Mutating a minibinder against acyl carrier protein

Our target is a bacterial acyl carrier protein.

Target sequence: MSVQHEIRQFIIDNFLMGQDSDDLKDDSSFLEEGVIDSTGVLELVGFLEENYNIKVEDEELIPENLDSIKNICAYIKLKRSN

Starting binder sequence: SEEEVEKREFSPKEEQILRGMYAYLERQLEEIIEKYNNGEIEEARKEIEKALRMARGLERELRQAEQEELRELLRSLRRLVRRMEELEEKINQ

The predicted pose of the binder on its target:
Amino acid sequence: MSVQHEIRQFIIDNFLMGQDSDDLKDDSSFLEEGVIDSTGVLELVGFLEENYNIKVEDEELIPENLDSIKNICAYIKLKRSN
Amino acid sequence: SEEEVEKREFSPKEEQILRGMYAYLERQLEEIIEKYNNGEIEEARKEIEKALRMARGLERELRQAEQEELRELLRSLRRLVRRMEELEEKINQ
Repeated sequence: MSVQHEIRQFIIDNFLMGQDSDDLKDDSSFLEEGVIDSTGVLELVGFLEENYNIKVEDEELIPENLDSIKNICAYIKLKRSN
Repeated sequence: SEEEVEKREFSPKEEQILRGMYAYLERQLEEIIEKYNNGEIEEARKEIEKALRMARGLERELRQAEQEELRELLRSLRRLVRRMEELEEKINQ
């Protein structure tokens, strides 16, 4: 299962229960859509660290890395290359 | 309406995330202003609408904050929203 699919499934399972997830595109902004708040970002980070064996540094908790499925996938690819 | 908002303390990590979201929106506005000034009007229009939705989402979260530092951030964000609304008005004229 691809990283993209795994991230999408996590978002659906944890933040979209009871809502139709078909409207969530890979480049949809979580902040714009109101899908994830600051506590949700911490839950997302915990998932990423555990599932992909990476360490998310405090200065990396920024929308450029985390505000969409597309951004998260790029971030994980970068972290795994190191 | 703020008086009816349930308040809570945000953790240091949550505060860092909220400050990062604010800084991101500041950067977005500057980029949109540049596009508008360069004549990219339709792109600027789409982007300012998106930025305003993001900023209002952040505002809703910050309205829950008890900490004075985050109340100050909320005031800064409201000024940023006003700047965004002014640009949106210009773009849509």

Every structure here is a computed model, and every gain or loss in binding comes from prediction, not from measurement.

We begin with Leu18 to Lys, in the binder's first helix, and the mutation is computed to be unfavorable. Leucine rests against the target's Ser38. Lysine keeps that contact and adds a hydrogen bond, but the binder's Glu14 slips off Ser38, while its Lys13 picks up the target's Leu61. The new bond may not repay the cost of bringing a charge into this spot. The starting design remains our baseline.

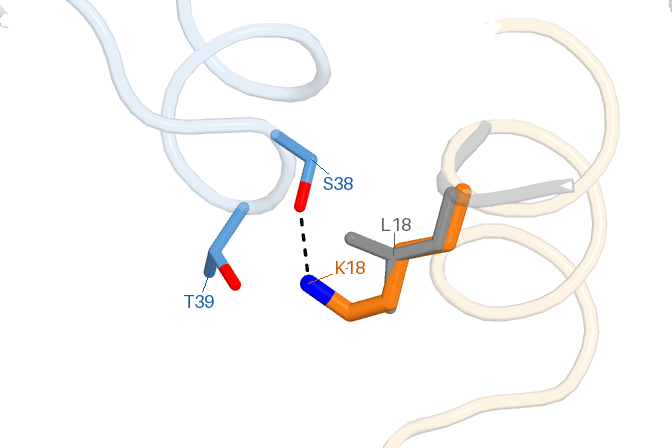
Leu18 to Lys beside the target's Ser38 and Thr39, with the old side chain in gray, the new one in orange and target residues in blue. The close-ups each come from a single predicted structure, whose polar contacts are dashed; the description keeps to bonds found in a majority of the models.

Next door, Ile17 to Val is predicted to be highly advantageous. Isoleucine sits among the target's Ser38, Val41, Leu42 and Leu61, a largely hydrophobic patch, and valine reaches all the same residues. So the contacts alone don't explain the gain. Perhaps being one carbon smaller lets the helix settle more comfortably. Val17 goes into the baseline.

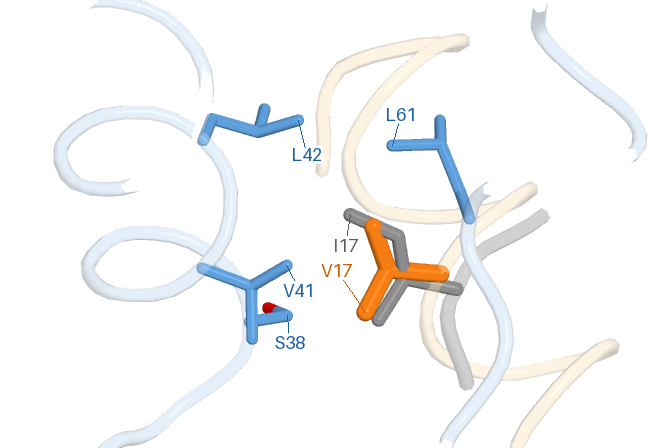
Ile17 to Val, with the target's Ser38, Val41, Leu42 and Leu61.

Now take Gln16 to Ile, also in the first helix. This one is computed to be favorable. In the current baseline, glutamine lies against the target's Asp58 and Leu61, and isoleucine does too. A nonpolar side chain is plausibly a better neighbor for that leucine, and is cheaper to strip of water than an amide. We keep Ile16 along with Val17.

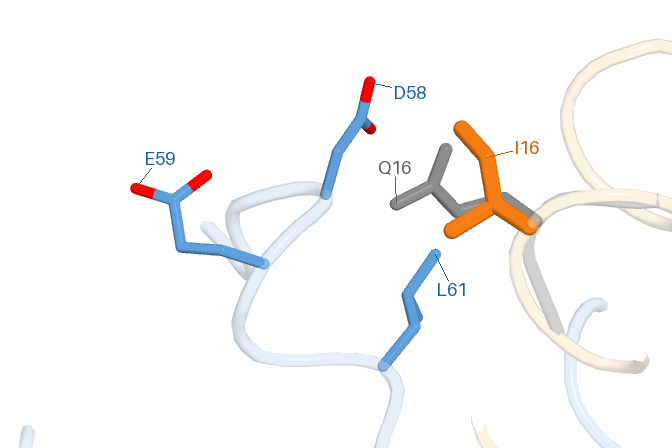
Gln16 to Ile, with the target's Asp58, Glu59 and Leu61.

Moving to the binder's second helix, we have Glu61 to Asp, which is predicted to be severely damaging. Glutamate lies against the target's Asp37 and Ser38 and hydrogen bonds to both the backbone and side chain of Ser38, despite the negative charge of Asp37 nearby. Aspartate retains the bonds and the like charge but loses the snug contact. The shorter side chain seems to pay the electrostatic price without filling the space.

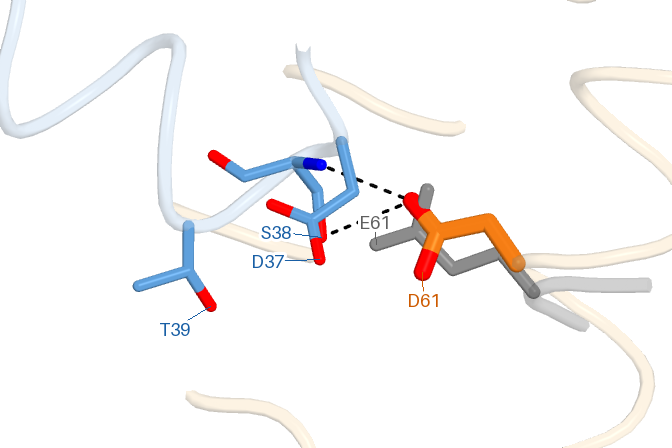
Glu61 to Asp, with the target's Asp37, Ser38 and Thr39.

What about Glu61 to His? The prediction is that it is damaging. Histidine removes the like charge and still touches the target's Asp37, but it gives up the hydrogen bonds to Ser38, although the binder's Glu14 gains one there. Taken with aspartate, this suggests that the position needs both reach and hydrogen bonding. Glu61 stays.

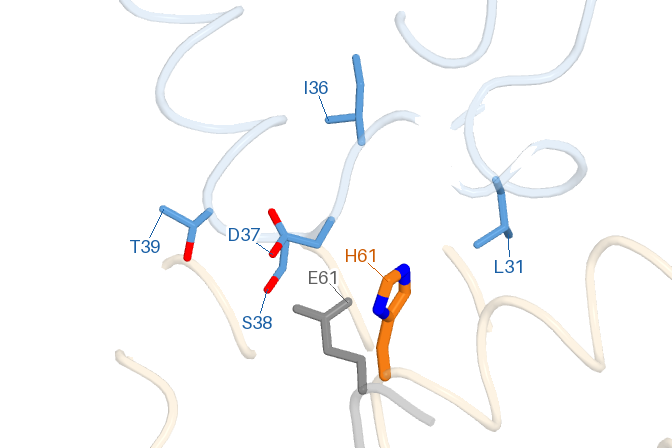
Glu61 to His, with the target's Leu31, Ile36, Asp37, Ser38 and Thr39.

Back in the first helix, Glu14 to Arg is computed to be unfavorable. Glutamate touches the target's Ser38 and Leu42 and hydrogen bonds to Thr39. Arginine stays on Leu42 but bonds to Ser38 instead, and the binder's Arg8 also lets go of Thr39. New contacts from the binder's Lys13 and Met21 apparently don't compensate. Losing the hold on Thr39 is a possible cause, as is placing another positive charge near Arg8.

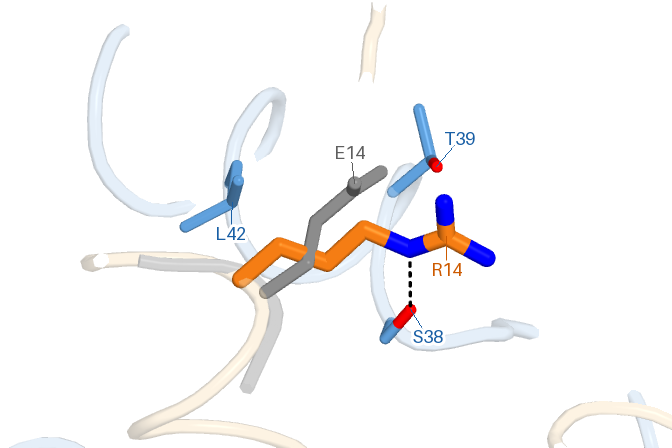
Glu14 to Arg, with the target's Ser38, Thr39 and Leu42.

For Lys50 to Leu, in the second helix, the computed effect is strongly unfavorable. Both side chains lie against the target's Glu32, so the contacts offer little explanation. We can infer that a positive charge suits this acidic neighbor even without a salt bridge, and leucine has no charge to offer.

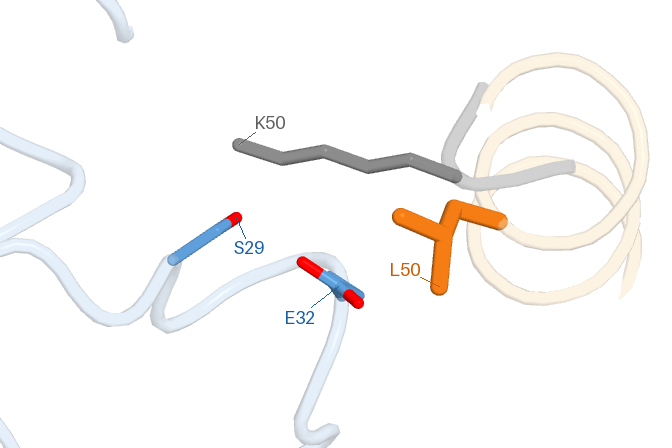
Lys50 to Leu, with the target's Ser29 and Glu32.

We return to position 18 with Leu18 to Tyr, a mutation predicted to be very damaging. Tyrosine keeps leucine's contact with the target's Ser38 and hydrogen bonds to it, and the binder's Glu14 gains a bond there as well. But the binder's Glu61 loses its whole grip on that serine, probably crowded out by the ring. Notice that lysine and tyrosine each add a hydrogen bond, and each disturbs a neighbor. Leu18 stays.

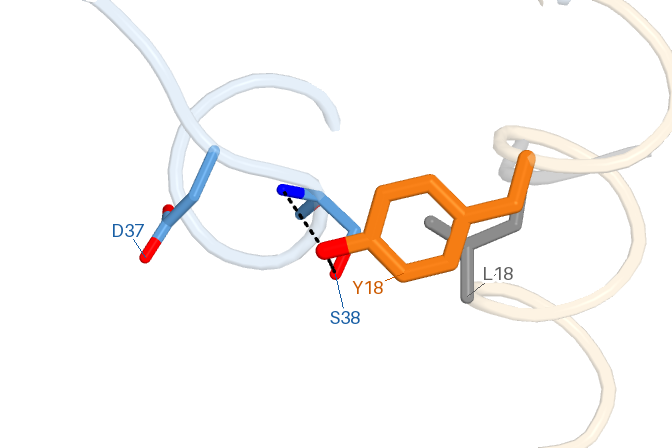
Leu18 to Tyr, with the target's Asp37 and Ser38.

Further along the first helix, Arg27 to Tyr is computed to be unfavorable. Arginine forms a salt bridge with the target's Glu64, whereas tyrosine finds no lasting partner on the target. The simplest reading is that this charge pair contributes to the predicted binding, so the baseline keeps it.

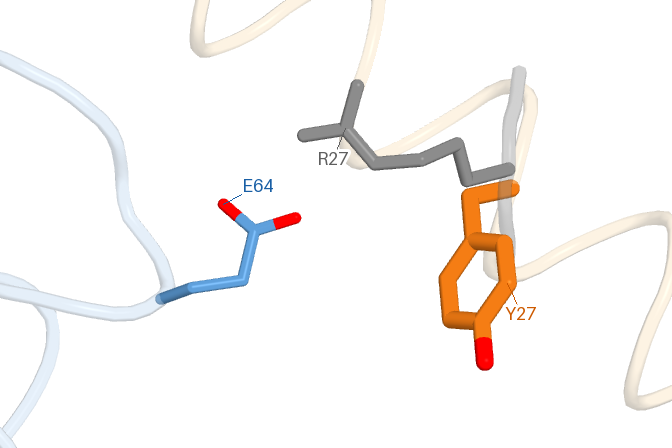
Arg27 to Tyr, with the target's Glu64.

The next design carries Phe10 to Glu, in the loop before the first helix, and it is predicted to be damaging. Phenylalanine only grazes the target's Ser38. Glutamate makes no stable contact, and the binder's Arg8 loses its hydrogen bond to the target's Thr39. The ring may help shape the loop, or the added negative charge may sit poorly near an acidic target.

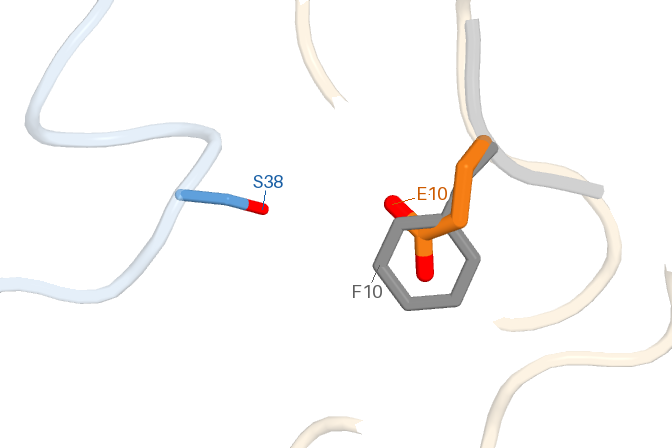
Phe10 to Glu, with the target's Ser38.

With Met21 to Gln, in the first helix, the computed effect is favorable. Methionine leans on the target's Leu31. Glutamine holds that contact and extends to Pro63, while the binder's Glu14 settles against the target's Thr39. No new hydrogen bond appears, so the benefit may come from a broader fit. Gln21 joins Ile16 and Val17 in the baseline.

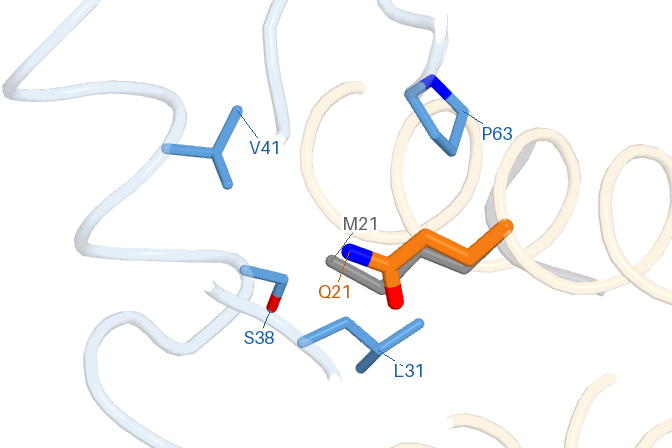
Met21 to Gln, with the target's Leu31, Ser38, Val41 and Pro63.

In the second helix, Met54 to Leu is predicted to be damaging. Either residue touches the target's Leu31 and Glu32, so the contacts don't tell us why. Methionine is longer and unbranched, and may follow this surface more closely than leucine can. We keep Met54.

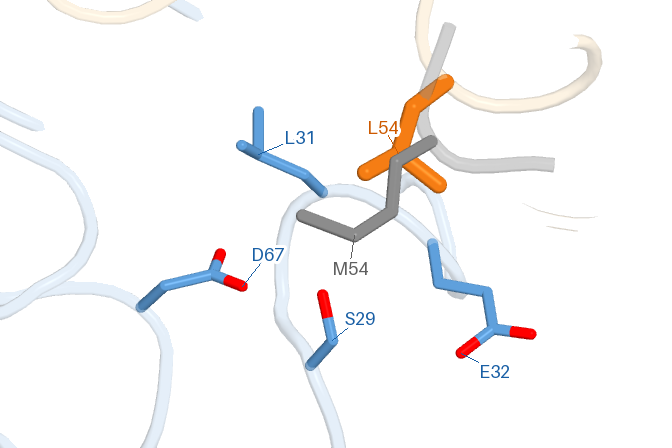
Met54 to Leu, with the target's Ser29, Leu31, Glu32 and Asp67.

Then comes Ser11 to Asn, just ahead of the first helix, and it is predicted to be tolerated, with essentially no change. Both small polar residues merely brush the target's Leu42, so little seems to be at stake in this swap. The baseline retains serine.

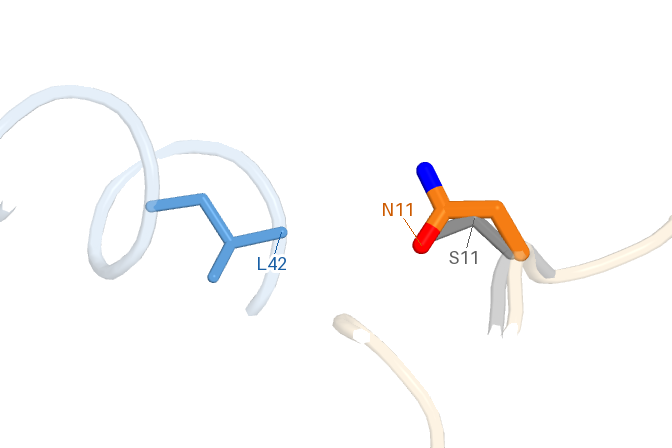
Ser11 to Asn, with the target's Leu42.

We revisit position 14 with Glu14 to Gln, which is computed to be neutral. Like glutamate, glutamine touches the target's Ser38 and hydrogen bonds to Thr39. It adds a bond to Ser38, while the binder's Arg8 loses its own to Thr39. Compare arginine at this position, which also cost the Arg8 bond but made none to Thr39 itself. That suggests the direct bond matters more than the negative charge. We stay with Glu14.

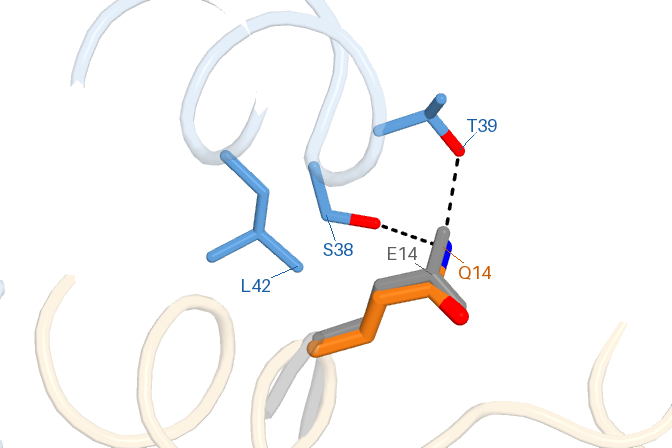
Glu14 to Gln, with the target's Ser38, Thr39 and Leu42.

Arg53 to Ala, in the second helix, is predicted to be tolerated, leaving things about where they were. Alanine still touches the target's Glu32, but arginine's salt bridge to it is gone. So a salt bridge in a model can be dispensable, perhaps here because the binder's Lys50 still supplies positive charge nearby. With nothing gained, Arg53 remains.

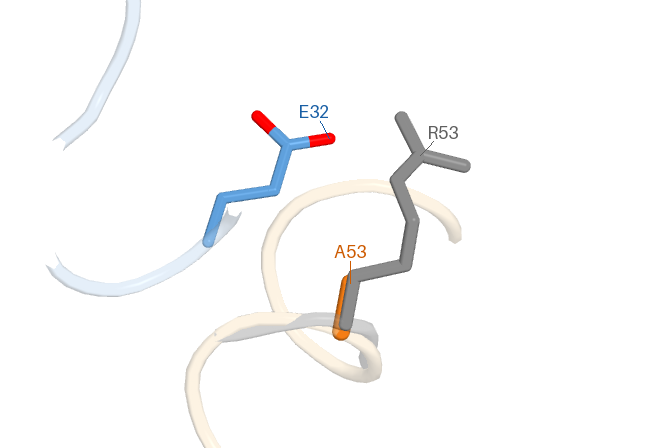
Arg53 to Ala, with the target's Glu32.

Now Phe10 to Glu comes up again, on the baseline that includes Gln21, and it is again computed to be unfavorable. As before, the light touch on the target's Ser38 disappears, along with the bond from the binder's Arg8 to Thr39. Since the glutamine design at position 14 lost that bond at no net cost, it may not be the whole explanation. Phe10 stays.

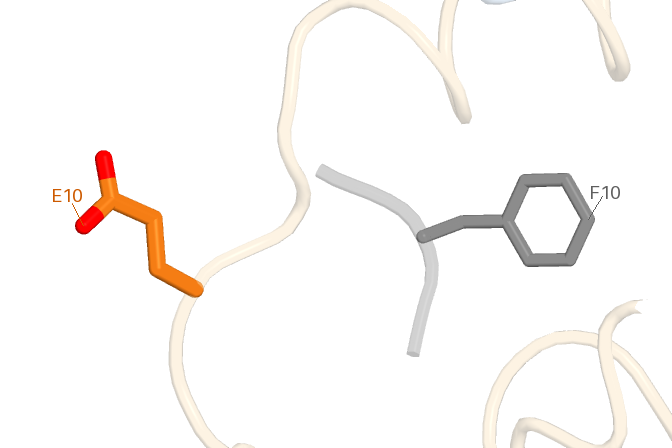
Phe10 to Glu, with the old binder laid onto the new pose and no target residue near enough to draw.

The best design overall combines Gln16 to Ile, Ile17 to Val and Met21 to Gln. It is predicted to bind far better than the start, with a confidently modelled interface.

Final binder sequence: SEEEVEKREFSPKEEIVLRGQYAYLERQLEEIIEKYNNGEIEEARKEIEKALRMARGLERELRQAEQEELRELLRSLRRLVRRMEELEEKINQ

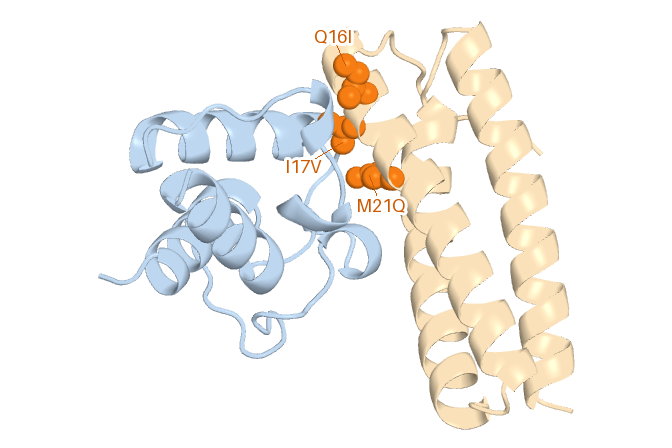
The final complex, with the target in pale blue, the binder in pale orange and the side chains that differ from the start as orange spheres.

So what does this target want from a binder? Along the first helix, the predictions favor a compact hydrophobic residue at 17 against the target's Val41, Leu42 and Leu61, a nonpolar one at 16, and glutamine at 21 spanning Leu31 and Pro63. Around the target's Ser38 and Thr39, they favor leucine at binder position 18, glutamate or glutamine at 14, and the full reach of glutamate at 61. The binder's Met54 is best kept facing Leu31 and Glu32, and positive charges at 27 and 50 suit the target's Glu64 and Glu32. Positions 11 and 53 look more forgiving.

The predictions argue against removing those charges at 27 and 50, putting glutamate in place of Phe10, or bringing long or bulky polar side chains into position 18, where a new hydrogen bond comes at a neighbor's expense.